# Side-chain requirements of a minibinder against MESH1

The target is guanosine-3',5'-bis(diphosphate) 3'-pyrophosphohydrolase MESH1.

Target sequence: MFIITSIFLSTGVARILTAEGGISDPIVLQAALLHDTVEDTETSFEELEKEFGKAVCDIVAEVTDDKSLPKMERKRLQIEHAPHKSREAKLVKLADKLYNLRDLEKCTPQGWTETRVQEYFQWASQVVKGLRNTNENLEKELDKLFNKRNIIVES

Starting minibinder: GIEEKQEKVLDLFELAKKAKKAGVSLENQIPFIEVLENLAKQAADLIKAVKDPKIAEKEEKDFLKAYIEIVRGETGKGAMKKFFKKYLN

Co-folded model of the target and the binder:
């Protein structure tokens, strides 16, 4: 069941990039549609590169966490690495955060407290801080979510 | 109903095939990406009804293959159409 859920999320991320981000670059859109395949399926980076080329594969690699690391370390690294990602990877990450935060607003995960939800939004705002000056429309939509939760964002 | 949704899916596959022949890529096809999202949701619902975990896993892998073919722009190979066809009566 993880494979199909991952695919569904990826289609939503691509929809945000096109419909709200105004993105038309087929490399960025393919990367978004495939961005969880290595993480959530048995697809390797070698298979991805063979099927879609190096440009798509490199973006997917930029947005894929290293699952050999503890969860808190992976979250810290997302903040640290965000400003150094390619523009294409930053676009995918902005759309991914927007999708996930909207989903979190619609349905609180089972067992999560409001404090944990607020902490997730605060962490996401720190990741997004490193992704600024990439896409005005996506950043504006993310800021609406942060402002609603009283999270201060610097212009 | 179901028959109307299946007809829309077939129409969008033919549109994507024609767009590929004309050199049009995914980026200008907001309705095409929305169709992909709807297809993934429909596949998830169908697979959730599968009780045997081994069969469910095979179905997920079959859908992944079909999905990758569409993302490559190879809708004419029909893997997505074949995936859903097994759930028609």
């Amino acid at each position: 069941m993880f494979i199909i859920t991952s695919i569904f999320l990826s289609t939503g991320v691509a929809r945000i990039l096109t419909a709200e981000g105004g993105i038309s670059d087929p490399i960025v859109l393919q990367a978004a549609l495939l961005h969880d395949t290595v993480e959530d399926t048995e697809t390797s980076f070698e298979e991805l590169e063979k099927e879609f080329g190096k440009a798509v594969c490199d973006i997917v690699a930029e947005v894929t966490d290293d699952k050999s690391l503890p969860k808190m370390e992976r979250k810290r690294l997302q903040i640290e690495h965000a400003p150094h990602k390619s523009r294409e990877a930053k676009l995918v990450k902005l759309a991914d955060k927007l999708y996930n935060l909207r989903d979190l607003e619609k349905c609180t995960p089972q067992g999560w407290t409001e404090t944990r939800v607020q902490e997730y939004f605060q962490w996401a705002s720190q990741v997004v801080k490193g992704l600024r000056n990439t896409n005005e429309n996506l950043e504006k939509e993310l800021d609406k979510l942060f402002n609603k939760r009283n999270i201060i964002v610097e212009s | 109903g179901i028959e109307e949704k299946q007809e829309k899916v077939l129409d969008l596959f033919e549109l994507a095939k024609k767009a590929k022949k004309a050199g049009v890529s995914l980026e200008n096809q907001i309705p095409f990406i929305e169709v992909l999202e709807n297809l993934a949701k429909q596949a998830a619902d169908l697979i959730k009804a599968v009780k045997d975990p081994k069969i469910a896993e095979k179905e997920e892998k079959d859908f992944l293959k079909a999905y990758i073919e569409i993302v490559r722009g190879e809708t004419g190979k029909g893997a997505m159409k074949k995936f859903f066809k097994k759930y028609l009566n």

All structures and effects described here are computed rather than measured, each effect coming from a comparison of predicted interfaces.

## The binder's second and third helices

Round 1 makes the binder substitution I33R, and affinity is estimated to be far lower than that of the starting design, which serves as the reference. In the second helix, I33 lies against target A14 and R15, whereas the arginine variant cannot be placed reliably. A long cation probably suits neither this nonpolar contact nor the charge of R15.

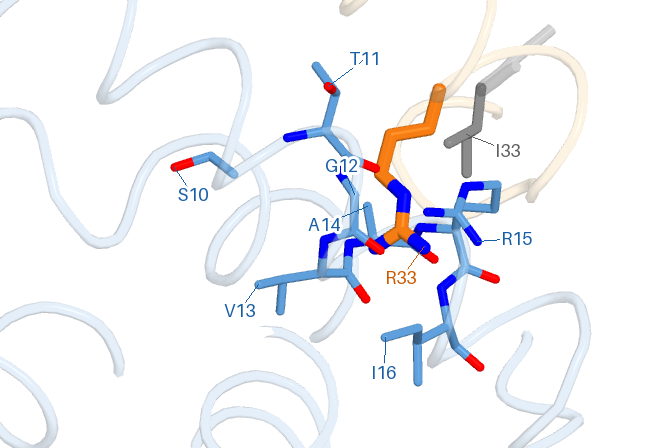
I33R overlaid on the reference pose near target A14 and R15, with the old side chain gray, the new one orange and target residues blue. Dashes in these pictures mark polar contacts in a single prediction; a bond that most other predictions lack is treated as absent in the text.

Given Y67R in round 2, the variant is expected to fall short of the reference in binding. This third-helix tyrosine covers target I7, T11 and L33 and hydrogen-bonds to the L33 backbone. Arginine leaves the binding mode uncertain, plausibly because it cannot replace an aromatic ring on a largely nonpolar surface.

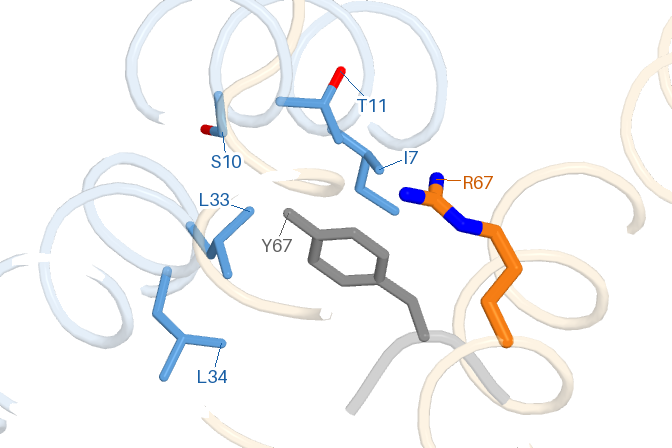
Y67R overlaid on the reference pose, with target I7, T11 and L33.

If V71Y is made, as in round 3, binding is predicted to be much poorer. Further along the third helix, V71 nestles among target L33, L34 and F52, while its backbone hydrogen-bonds to target Q30. No dependable complex emerges with tyrosine, suggesting that the site has too little room for it.

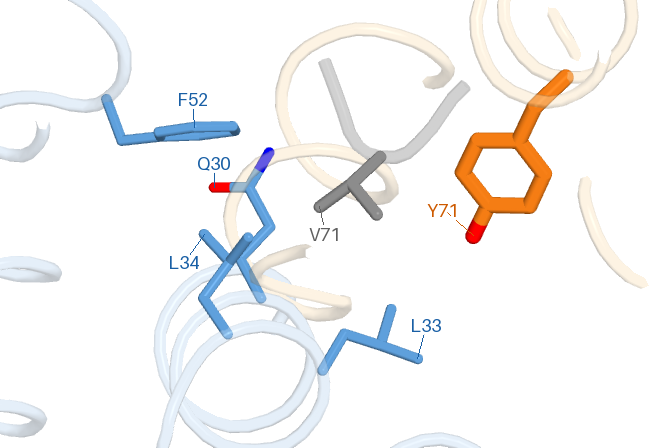
V71Y overlaid on the reference pose, with target Q30, L33, L34 and F52.

## Along the target's N-terminal helix

For A40G in round 4, the prediction is that binding is sharply down. The methyl group of A40, in the second helix, meets target F8, and without it the binder's placement is unresolved. Glycine may both leave a gap and destabilize the helix.

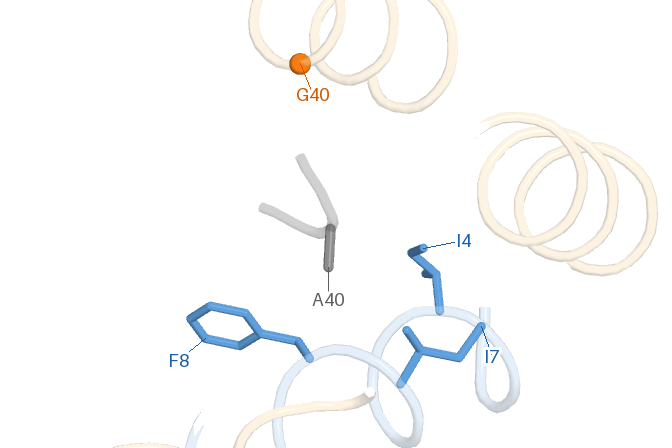
A40G overlaid on the reference pose, with target I4, I7 and F8.

In round 5, modelled binding by the A44K variant surpasses that of the reference. Both alanine and lysine reach target I4 from the second helix, so the contacts do not explain the gain, although lysine's longer aliphatic stem could cover I4 more fully while keeping its charge in solvent. The variant becomes the reference.

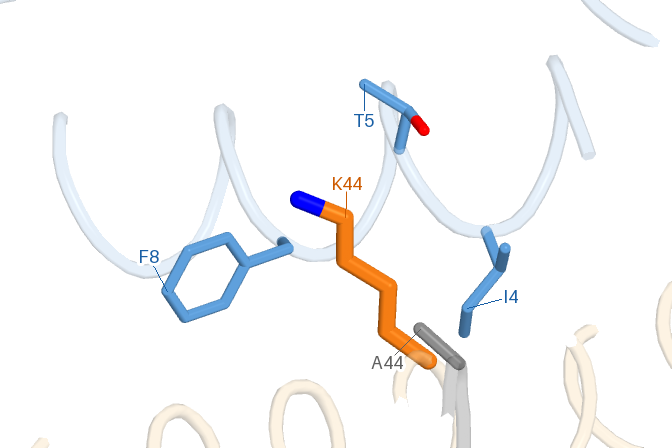
A44K beside target I4, T5 and F8.

Round 6 introduces L36E, whose computed affinity is much lower than the reference's. The second-helix leucine rests against target L33, while glutamate yields no trustworthy arrangement. The likely cause is the cost of burying a carboxylate against a hydrocarbon side chain, and leucine stays.

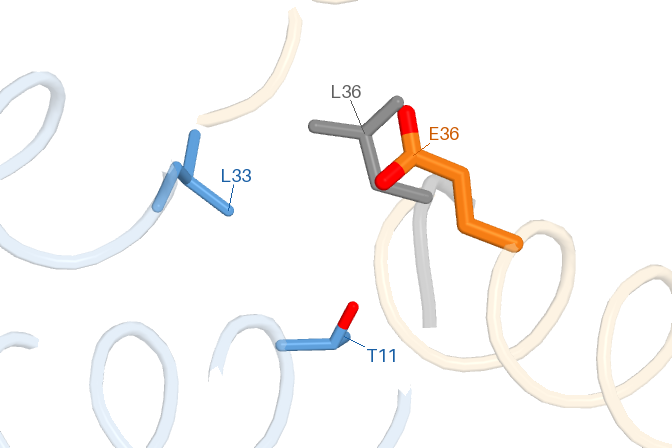
L36E beside target T11 and L33.

## The binder loop and the surface around target R15

The V24G variant of round 7 has an estimated affinity far higher than that of the reference. Valine in this binder loop makes no lasting target contact, and glycine only grazes target S24 and P26. Elsewhere, however, binder L36 gains contact with target T11, and binder K44 with target F8. A smaller, more flexible loop residue may let the second helix seat better. The reference now carries A44K and V24G.

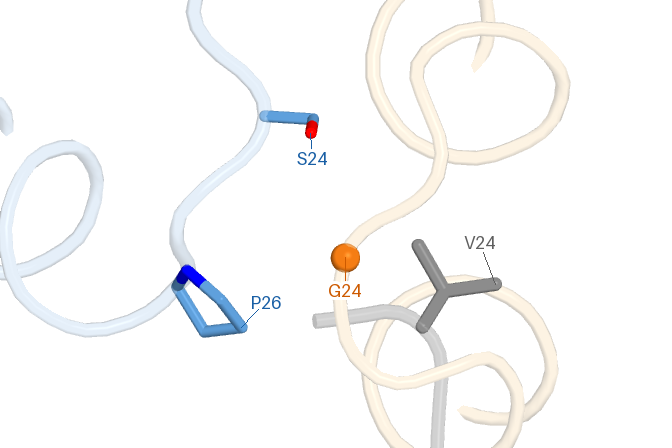
V24G near target S24 and P26, with the earlier binder overlaid on the new pose.

With I33E in round 8, the variant is expected to fall far short of the reference in binding. Isoleucine here touches target A14, R15 and L33, but the glutamate variant has no well-defined placement. Since both charges fare badly, the position appears to depend on nonpolar packing, despite the nearby target arginine.

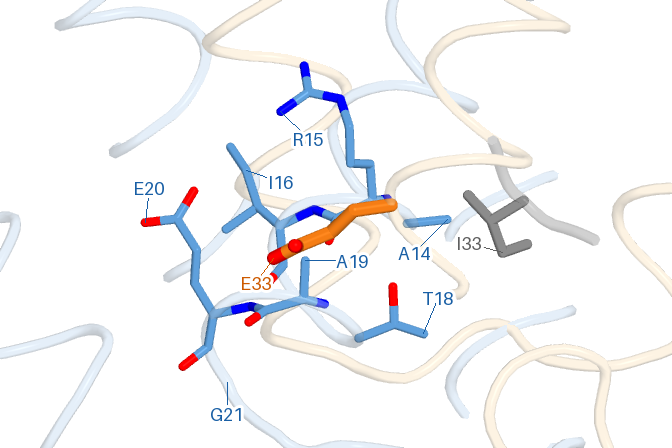
I33E overlaid on the reference pose, with target A14, R15 and T18.

If E37D is made, as in round 9, binding is predicted to be much poorer. From the second helix, E37 lies along target F8, T11 and R15 and forms a salt bridge with R15. Aspartate keeps the bridge and hydrogen-bonds to T11, but no longer reaches F8. Binder Q29, L36 and K44 also lose target S24, T11 and F8, respectively. Side-chain length thus seems to matter even when charge is preserved.

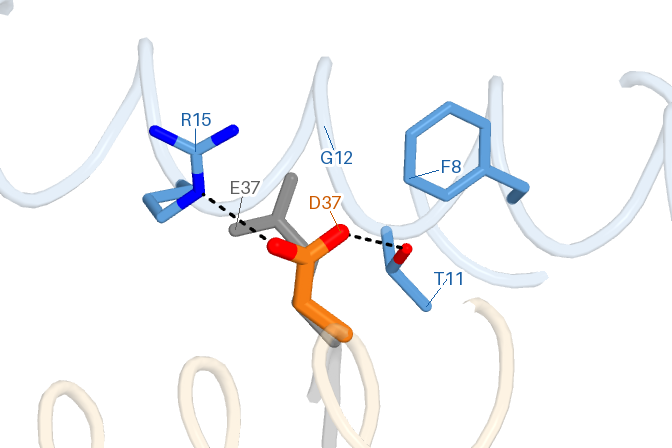
E37D among target F8, T11 and R15.

## The helical face and its margins

For E59M in round 10, predicted binding is essentially flat. Neither residue at this third-helix position engages the target consistently, which probably explains why exchanging charge for hydrophobicity matters so little. The reference keeps glutamate.

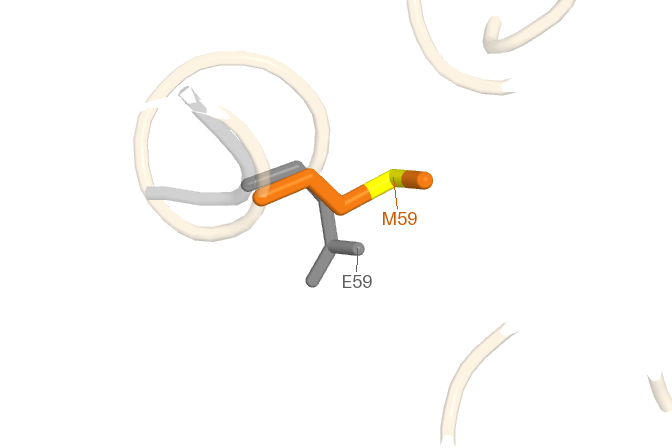
E59M, with no target residue near enough to be drawn.

In round 11, modelled binding by the Y67N variant trails the reference by a wide margin. Tyrosine spans target I7, T11 and L33 and reaches the L33 backbone, whereas asparagine gives no reliable complex. As with arginine, the ability to hydrogen-bond seems insufficient without the ring's shape and surface.

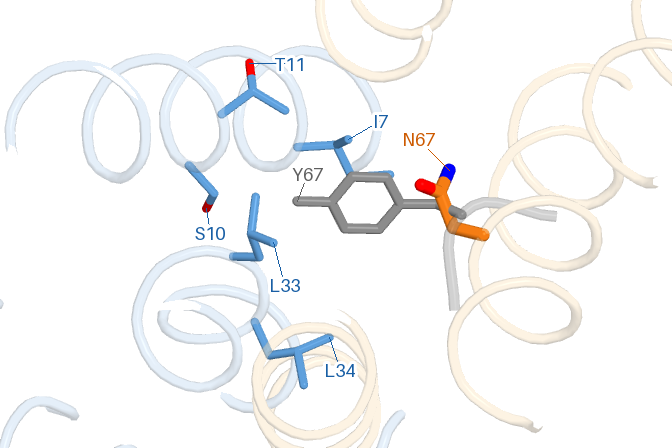
Y67N overlaid on the reference pose, with target I7, T11 and L33.

Round 12 introduces K48N, whose computed affinity is much lower than the reference's. Late in the second helix, K48 leans on target M1, while asparagine holds no persistent contact. The shorter side chain presumably cannot reach the target's N-terminus, though this loss may not account for so large an effect.

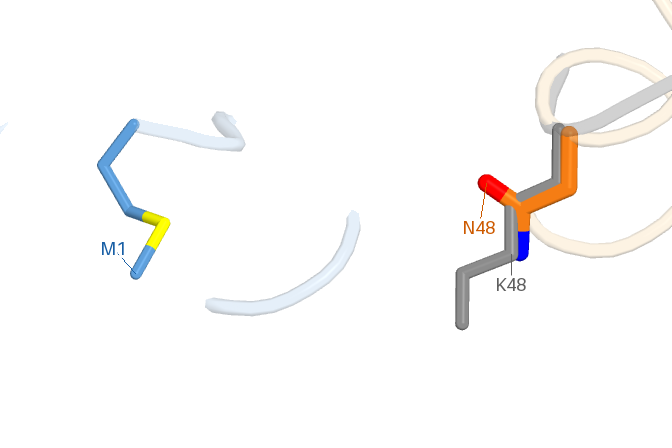
K48N near target M1.

The affinity of the E37V variant in round 13 is estimated to be far below that of the reference. Valine still touches target T11 and R15 but gives up F8 and the salt bridge. Binder E34 pairs with target R15 instead, while binder Q29, L36 and V71 lose packing against target S24, T11 and Q30, respectively. Both valine and aspartate miss F8, supporting the inference that glutamate's reach is important.

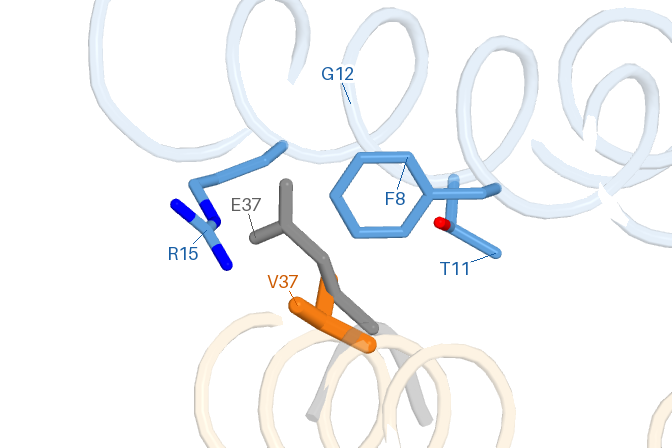
E37V among target F8, T11 and R15.

## Around target T18 and the adjoining loop

Given G24L in round 14, the variant is expected to bind far less well than the reference. Glycine's faint contact with target S24 and P26 gives way to a leucine with no regular partner, and binder L36 loses target T11. Leucine, like the original valine, may restrict a loop conformation that glycine permits.

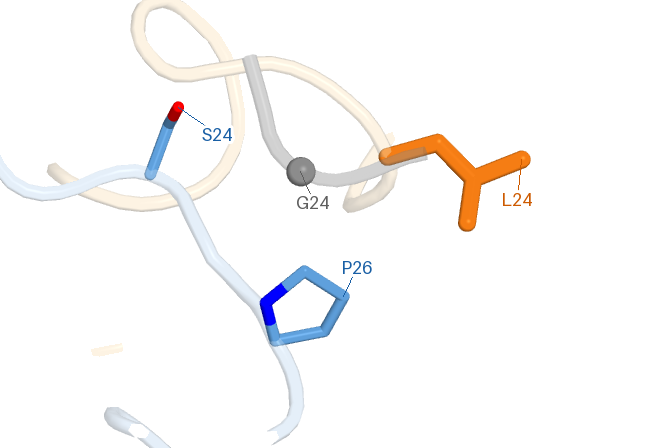
Binder G24L near target S24 and P26.

If S25T is made, as in round 15, binding is predicted to be much poorer. Serine and threonine in this binder loop both merely brush target S24, so the contacts leave the result unexplained. Threonine's branching might constrain the backbone.

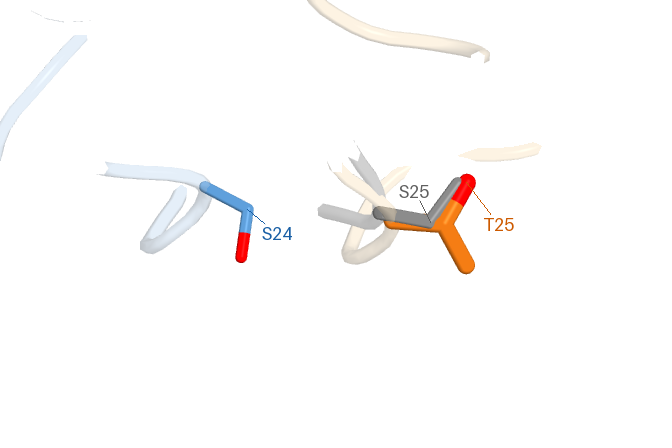
Binder S25T near target S24.

For L26K in round 16, the prediction is that binding is steeply down. At the start of the second helix, leucine sits against target T18, G22 and S24, whereas lysine only skims S24. The binder shifts, and its L36 and K44 part from target T11 and F8, respectively. Leucine therefore appears to anchor this end of the helix.

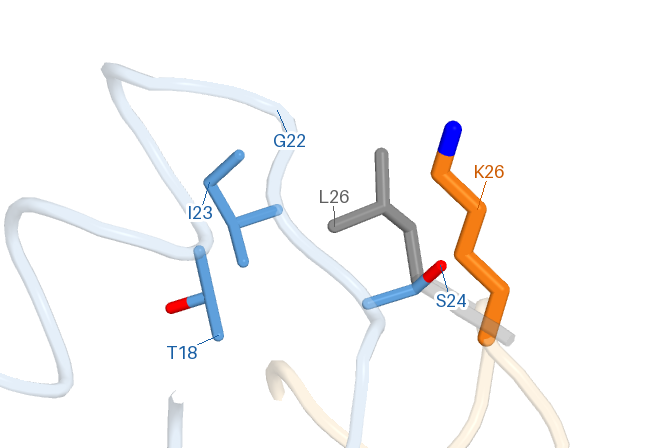
L26K beside target T18, G22 and S24.

In round 17, modelled binding by the I33Y variant lags far behind that of the reference. Tyrosine retains isoleucine's contacts with target A14, R15 and L33 and adds T18, but binder Q29 loses target L29. The bulkier ring may disturb neighbouring packing. Together with the charged variants, it suggests a need for a compact, nonpolar side chain.

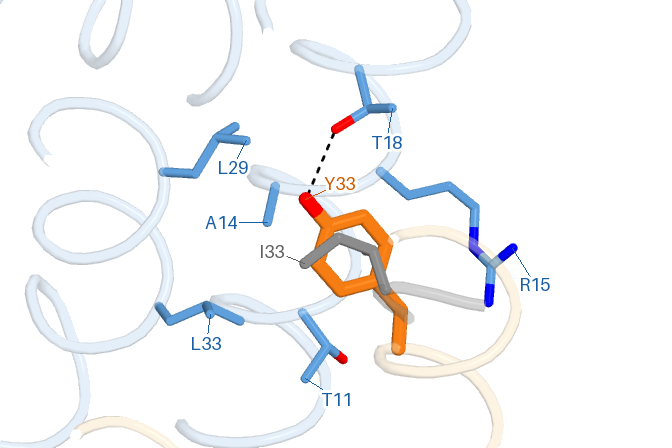
I33Y among target A14, R15, T18, L29 and L33.

Round 18 introduces I30F, whose computed affinity is much lower than the reference's. In the reference, this second-helix isoleucine has only a glancing contact with target T18. Phenylalanine settles against target A19, while binder L26 loses target T18 and G22, and binder Q29 loses its packing against target S24. The ring seems to gain its contact by displacing more useful ones.

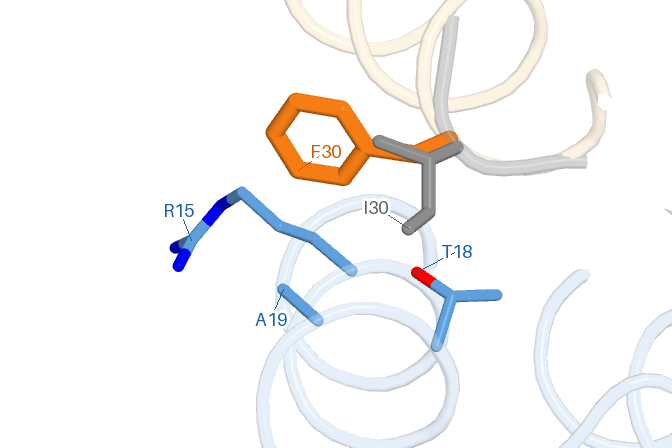
I30F near target R15, T18 and A19.

## The interface as a whole

The best design carries A44K and V24G, and is predicted to bind far better than the starting design, with a confidently modelled interface.

Final minibinder: GIEEKQEKVLDLFELAKKAKKAGGSLENQIPFIEVLENLAKQAKDLIKAVKDPKIAEKEEKDFLKAYIEIVRGETGKGAMKKFFKKYLN

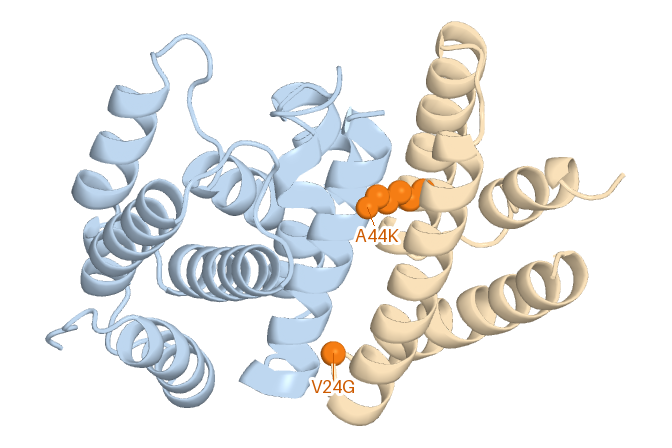
The final complex, with the target pale blue, the binder pale orange and the substituted residues G24 and K44 as orange spheres.

The predictions favor a binder that lays two closely fitted, largely nonpolar helical faces against MESH1. On the second helix, this means leucine at 26 beside target T18 and G22, aliphatic residues at 33 and 36 over target A14 and L33, and alanine at 40 against target F8. Glutamate at 37 offers both a charge for target R15 and the length to reach F8, while lysines at 44 and 48 extend to target I4 and M1. In the preceding binder loop, glycine at 24 and serine at 25 are preferred.

On the third helix, the predictions favor tyrosine at 67 across target I7, T11 and L33, and a compact valine at 71 against target L34 and F52. Binder E60 hydrogen-bonds to the target's N-terminal backbone and binder R72 pairs with target E51, although no substitution tests either.

The changes that the predictions disfavor are charge at binder positions 26, 33, 36 and 67, aromatic bulk at 30, 33 and 71, shorter side chains at 37, 40, 48 and 67, and larger ones at 24 and 25.